User: Which surface of the Photosystem II reaction center Psb28 protein from Gloeothece citriformis does this 81-residue minibinder cover?

Target: MAQIQFARGLVEDAIPTIRLTRSRTGDSGTATFYFESPNIFADEQTQEVTGMYLIDSEGEIVSREVKGKFINGKPHAIEAILIMNSPDEWERFMRFMERYAQEHGLEFTKA

Starting binder: GFEFRKGPPLTLEQIRELLRNDPKFREHYDKFRELARQGVSKSYLKFMVLEAIFDTDDEEEQEALANLLNVLMYFKEIEIQ

Predicted starting complex, target first:
Amino acid sequence: MAQIQFARGLVEDAIPTIRLTRSRTGDSGTATFYFESPNIFADEQTQEVTGMYLIDSEGEIVSREVKGKFINGKPHAIEAILIMNSPDEWERFMRFMERYAQEHGLEFTKA
Amino acid sequence: GFEFRKGPPLTLEQIRELLRNDPKFREHYDKFRELARQGVSKSYLKFMVLEAIFDTDDEEEQEALANLLNVLMYFKEIEIQ
Repeated sequence: MAQIQFARGLVEDAIPTIRLTRSRTGDSGTATFYFESPNIFADEQTQEVTGMYLIDSEGEIVSREVKGKFINGKPHAIEAILIMNSPDEWERFMRFMERYAQEHGLEFTKA
Repeated sequence: GFEFRKGPPLTLEQIRELLRNDPKFREHYDKFRELARQGVSKSYLKFMVLEAIFDTDDEEEQEALANLLNVLMYFKEIEIQ
């Protein structure tokens, strides 16, 4: 089981693209998540975005770097950034990604 | 750059084809299989593959390593028969 939430208790069903980059110095890595038309933005939804929560059997990984993207004054997408500052954080992220990718049918490929 | 996105994972038949016909993929596969046999964890192997992708400018090398990452993401056993 692996899921993403933007408000605690609300599972996000939109499947993101997740771009991986490394800093110029090599000291940190970044996963940039892009969600188009996420269900947190559905009209009947009343909860607000408090972060990005990557949740699996080991617990959760949290990012507070979450930005809404707007088209014609309406939220359309979310861009969220997770920073990894050590091999251990990369390994933990990759364990989440293995579970999430297997559950949702993701591949790692050139953009 | 490289990203995770919705799309079909490699099949066993595609992996076998890569092993037969892509020397760069086969070289990396064999190296990482040996590391796994020596006790390196799967999560650390995935980190090593990502680091290797970031360290090279060779697009064919990057593609071979990306294919290897996909194998590590979907197969509990690196050995493919």

Reply: It covers two target strands, around Leu20 and Phe108, and the helix bearing Trp90, Met94 and Glu98. The binder's first strand pairs with both target strands, while its third and fourth helices lie across the adjoining surface. All structures and binding effects here are computed from models, not measured. Each variant is compared with the parent sequence, the best design so far.

User: What does p.Ala66Glu + p.Met73Phe + p.Tyr74Phe do to complex formation?

Reply: Complex formation is predicted to be strongly disfavoured. In the binder's fourth helix, Glu66 puts a charge against target Phe108, Phe73 adds contact with target Met94, and Phe74 loses tyrosine's hydrogen bonds to the target backbone at Ala101 and Leu106. Burying a charge may be costly, but no substitution can be blamed individually.

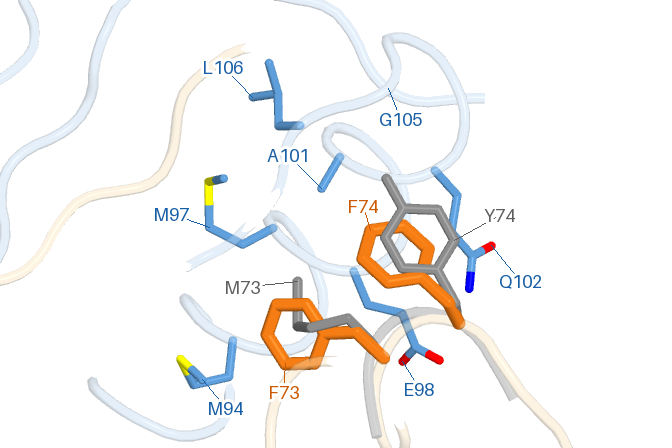
Binder p.Met73Phe + p.Tyr74Phe near target Met94, Ala101 and Gln102, with old side chains gray, new ones orange and target residues blue. Only one of the repeated predictions is pictured each time, with dashes for its possible hydrogen bonds; some don't hold up in repeat predictions, and the text doesn't count them.

User: Is p.Gly1Tyr an upgrade?

Reply: No, more of a predicted sidegrade. The binder's first residue keeps its backbone hydrogen bond to target Ala111 and now rests against target Arg19. Binder Glu3 loses its salt bridge to that arginine, perhaps cancelling any gain.

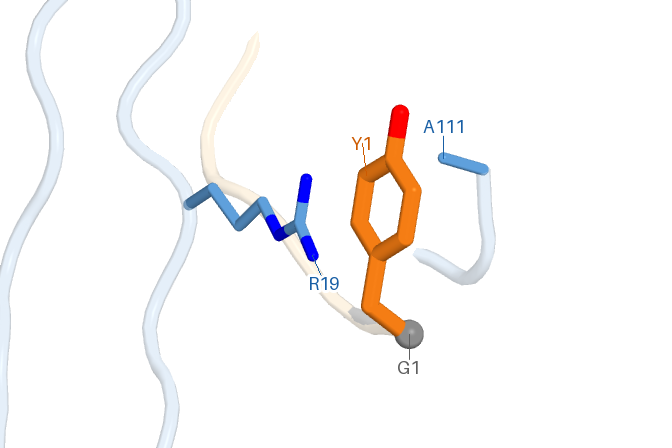
Binder p.Gly1Tyr beside target Arg19 and Ala111.

User: Choose one label for p.Val49Ala: beneficial, detrimental, or neutral.

Reply: Detrimental, by prediction. Neither side chain at this third-helix position touches the target consistently, so direct contacts do not explain it. Valine may support the binder's own fold.

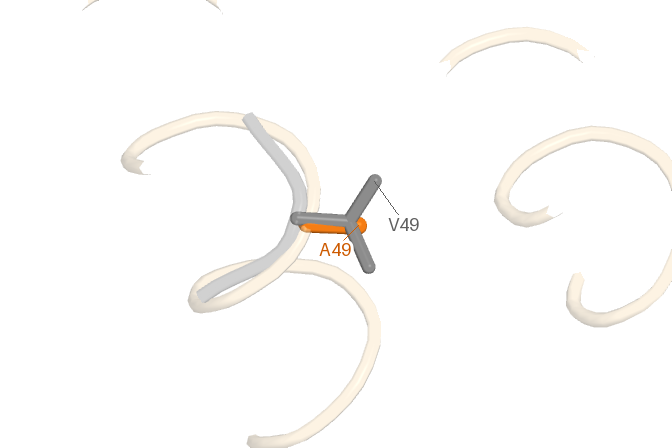
Binder p.Val49Ala, with no target residue close enough to draw.

User: Would p.Ser43His make the binder better?

Reply: Probably not; it looks far worse in the model. Ser43, in the binder's third helix, hydrogen-bonds to target Glu91 and lies against target Arg95. Histidine keeps only the arginine contact, and binder Lys42 loses its salt bridge to target Glu98. The ring may be too bulky here.

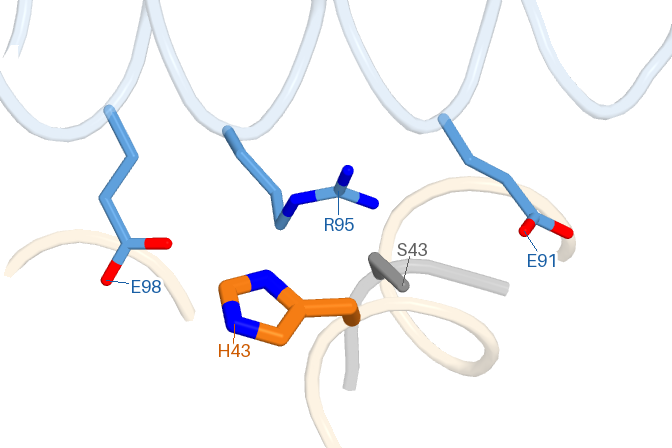
Binder p.Ser43His with target Glu91, Arg95 and Glu98.

User: Will p.Phe2Trp let the binder engage the target more strongly?

Reply: No, it is expected to bind about as strongly. Both rings on the binder's strand lie against target Phe108, Thr109 and Lys110, and backbone pairing with target Leu20 persists. The site seems to accept either aromatic.

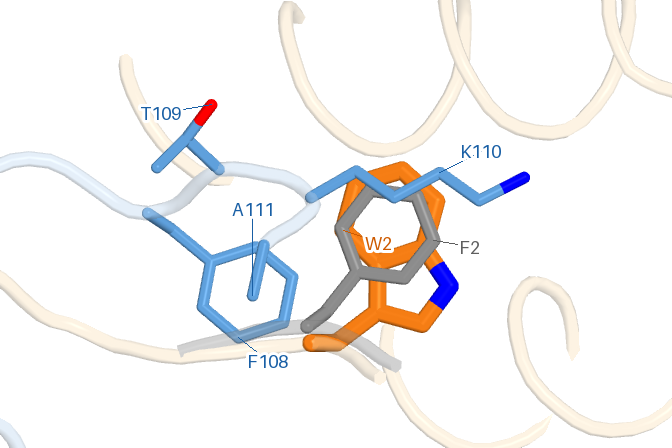
Binder p.Phe2Trp beside target Phe108, Thr109 and Lys110.

User: Predict the effect of p.Arg5Gln on complex formation.

Reply: It is predicted to leave complex formation essentially unaffected. This strand position keeps its backbone pairing with target Glu107, while a hydrogen bond to target Thr109 replaces packing against it, apparently an even trade.

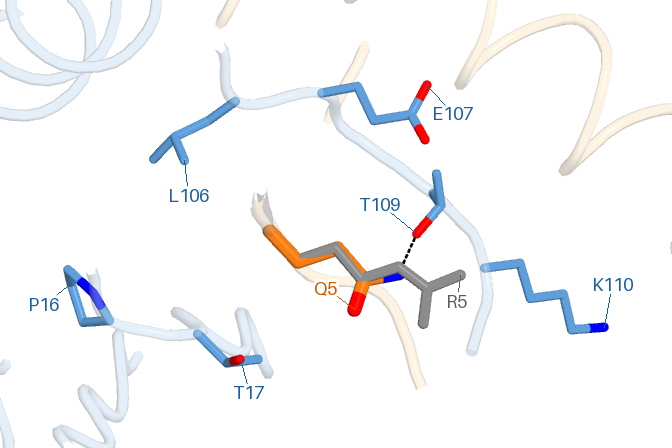
Binder p.Arg5Gln near target Glu107 and Thr109.

User: Is p.Arg5His an upgrade?

Reply: No, the prediction is a sidegrade. Histidine also hydrogen-bonds to target Thr109, and leans on target Glu107. Arginine, glutamine and histidine all preserve the backbone pairing, which probably matters more than the side chain.

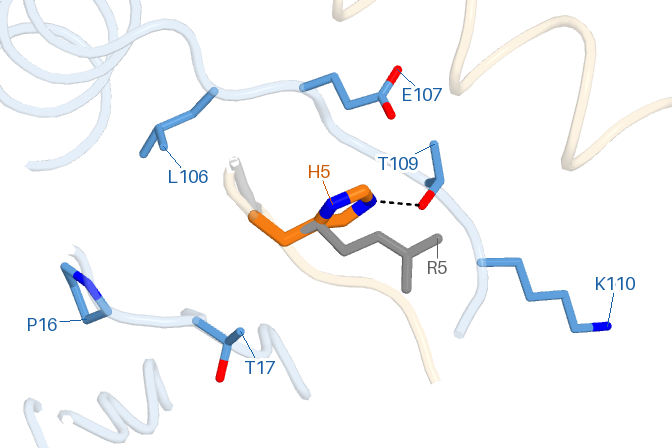
Binder p.Arg5His near target Glu107 and Thr109.

User: Is p.Phe47Tyr beneficial, detrimental, or neutral?

Reply: Beneficial in the prediction, so Tyr47 enters the parent sequence. Either ring on the third helix sits against target Pro87 and Trp90. The hydroxyl may suit the edge of this nonpolar patch, but it makes no new hydrogen bond to the target, and the contacts leave the gain unexplained.

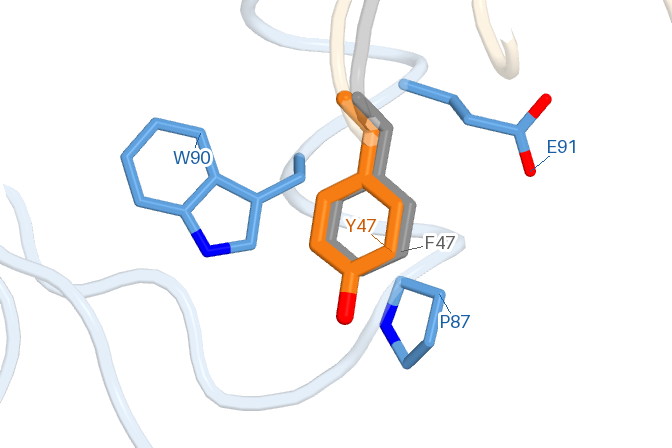
Binder p.Phe47Tyr with target Pro87, Trp90 and Glu91.

User: Would p.Lys46Met improve the binder?

Reply: Probably, yes; it is predicted to be better and is carried forward. This third-helix position gives up a salt bridge to target Glu98 but stays against target Met94, which binder Phe4 now also reaches. A flexible, uncharged side chain plausibly suits that greasy neighbour better than lysine.

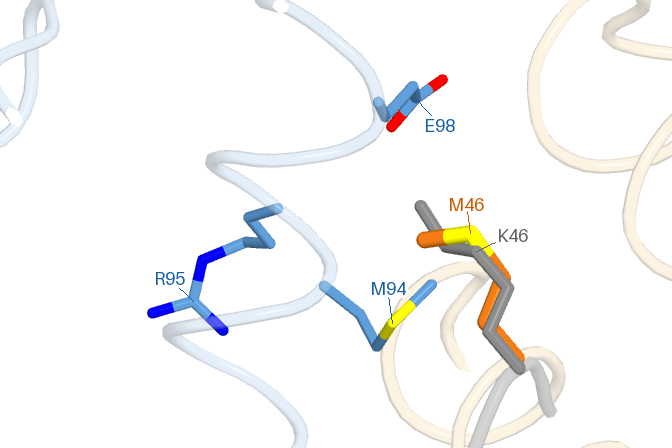
Binder p.Lys46Met beside target Met94, Arg95 and Glu98.

User: Will p.Ser43Gly make the binder engage more strongly?

Reply: No, about as strongly, the model suggests. Glycine only grazes target Glu91 and Arg95, and the hydrogen bonds from binder positions 43 and 44 to that glutamate disappear. They seem dispensable, so histidine's penalty more likely comes from its size.

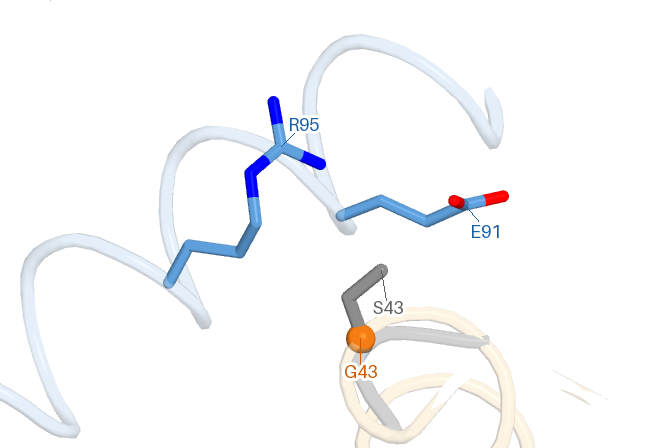
Binder p.Ser43Gly near target Glu91 and Arg95.

User: How does p.Leu10Ile + p.Glu59Pro + p.Met73Leu affect complex formation?

Reply: Complex formation is predicted to be slightly favoured, and all three join the parent sequence. Binder loop position 10 has no lasting target contact either way. In the fourth helix, Pro59 gives up a salt bridge to target Lys110, while Leu73 gains contact with target Glu98 and keeps its backbone hydrogen bond to target Gln102. The small gain cannot be assigned to any one substitution.

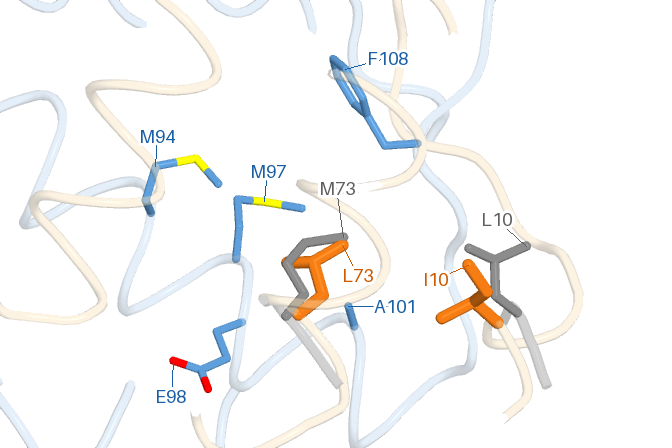
Binder p.Leu10Ile + p.Met73Leu, with target Met94, Met97 and Glu98.

User: Is p.Asp55Gln an upgrade?

Reply: No, a sidegrade as modelled. This third-helix position loses its salt bridge to target Arg22 and gains nothing. Binder Glu51 still pairs with that arginine, which may be enough.

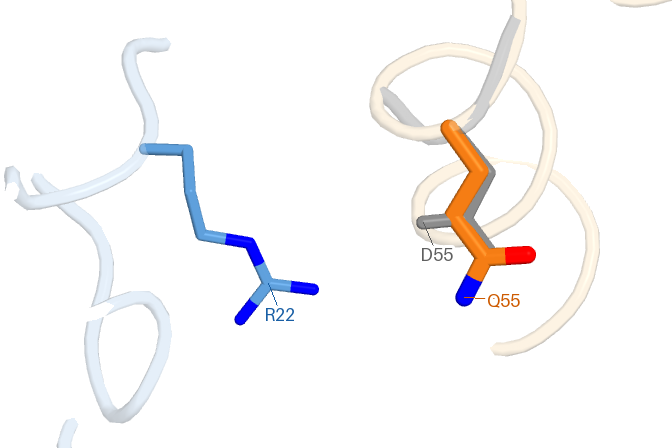
Binder p.Asp55Gln beside target Arg22.

User: Which label fits p.Tyr47Phe: beneficial, detrimental, or neutral?

Reply: Neutral, by prediction, so Tyr47 stays. Phenylalanine covers target Pro87 and Trp90 just as tyrosine does. The reversal does not undo the earlier gain, so the hydroxyl's advantage is uncertain or depends on the surrounding sequence.

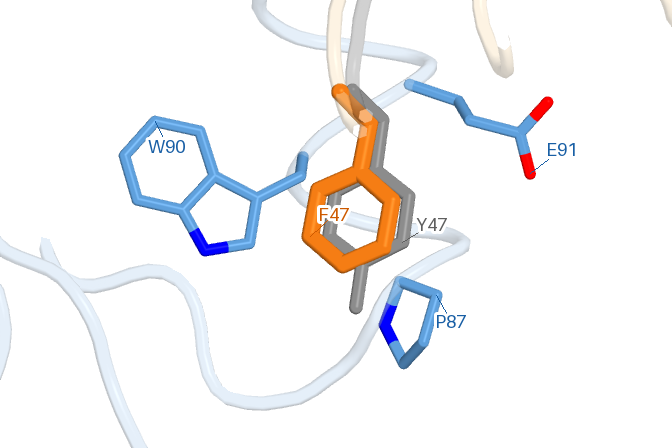
Binder p.Tyr47Phe with target Pro87, Trp90 and Glu91.

User: Would p.Phe2Asp + p.Phe4Asn + p.Arg5His make the binder better?

Reply: Probably not; it looks far worse, and the model cannot place the binder reliably. In the parent sequence, both phenylalanines contact target Phe108, and binder Phe4 also nestles among target Ile18, Leu20, Met94 and Met97. Histidine alone is tolerated in the starting binder, so replacing the rings with small polar groups is the likelier cause, though their shares cannot be separated.

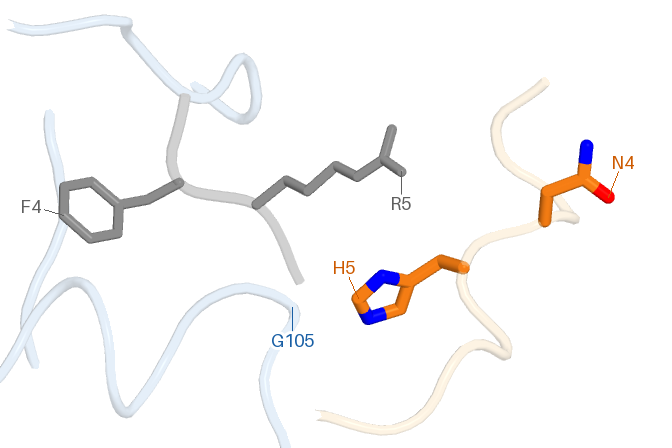
Binder p.Phe4Asn + p.Arg5His near target Gly105, with the old binder laid onto the new pose.

User: Will p.Met46Tyr let the binder engage more strongly?

Reply: No, it is predicted to bind far less strongly. Tyrosine keeps the contact with target Met94, adds target Glu98 and hydrogen-bonds to the backbone of both, but binder Phe4 loses touch with target Ile18 and Met94. The rigid ring may displace neighbouring packing that methionine accommodates.

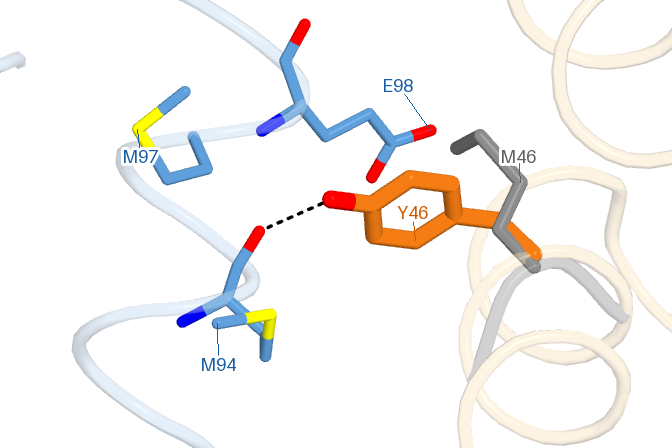
Binder p.Met46Tyr near target Met94, Met97 and Glu98, with the old binder laid onto the new pose.

User: What does p.Tyr74Lys do to complex formation?

Reply: It is predicted to leave it about unchanged. Lysine loses this fourth-helix position's hydrogen bonds to the target backbone at Ala101 and Leu106 and only brushes target Gln102. New contacts, including binder Phe4 against target Leu106, may compensate.

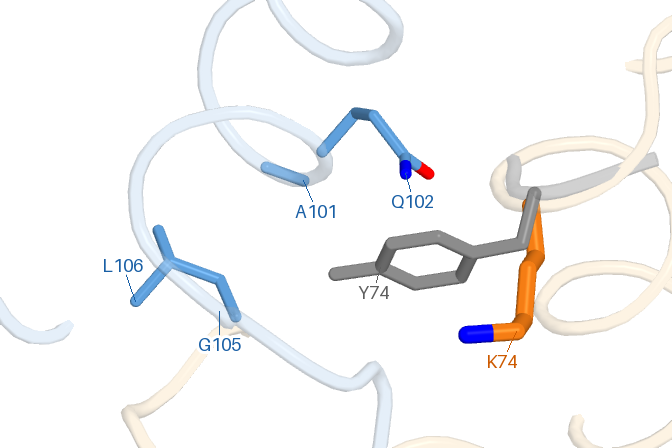
Binder p.Tyr74Lys near target Ala101, Gln102 and Leu106.

User: Which design ranks best, and what does this target want?

Reply: The best carries p.Leu10Ile + p.Lys46Met + p.Phe47Tyr + p.Glu59Pro + p.Met73Leu. It is predicted to be far better than the start, with a confidently modelled interface.

Final binder: GFEFRKGPPITLEQIRELLRNDPKFREHYDKFRELARQGVSKSYLMYMVLEAIFDTDDPEEQEALANLLNVLLYFKEIEIQ

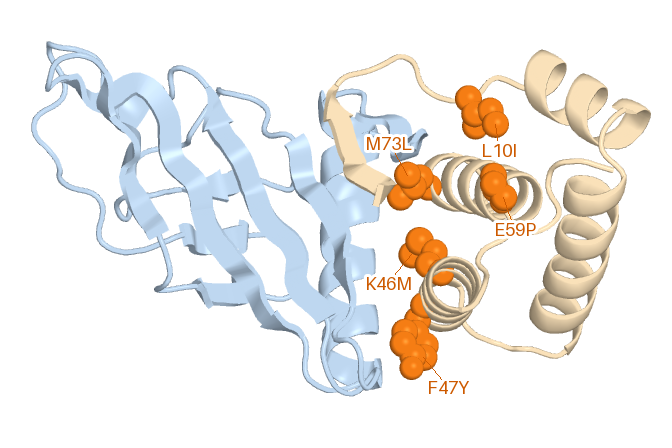
The whole final complex, target pale blue and binder pale orange, with side chains that differ from the start as orange spheres.

The predictions favour a binder strand that pairs with the target backbone and presents aromatics at positions 2 and 4 toward target Phe108. On the third helix, they favour flexible, nonpolar methionine at 46 against target Met94, an aromatic at 47 against target Pro87 and Trp90, a small residue at 43, and valine over alanine at 49. Binder Leu50 and Phe54 also cover target Leu20 and Trp90, though no variant tests them.

Binder positions 1, 5, 55 and 74 tolerate the single substitutions tried, and extra polar contacts do not reliably help. The predictions argue against bulky rings at 43 or 46, against making both strand aromatics small and polar, and, less certainly, against placing a charge at 66 beside target Phe108.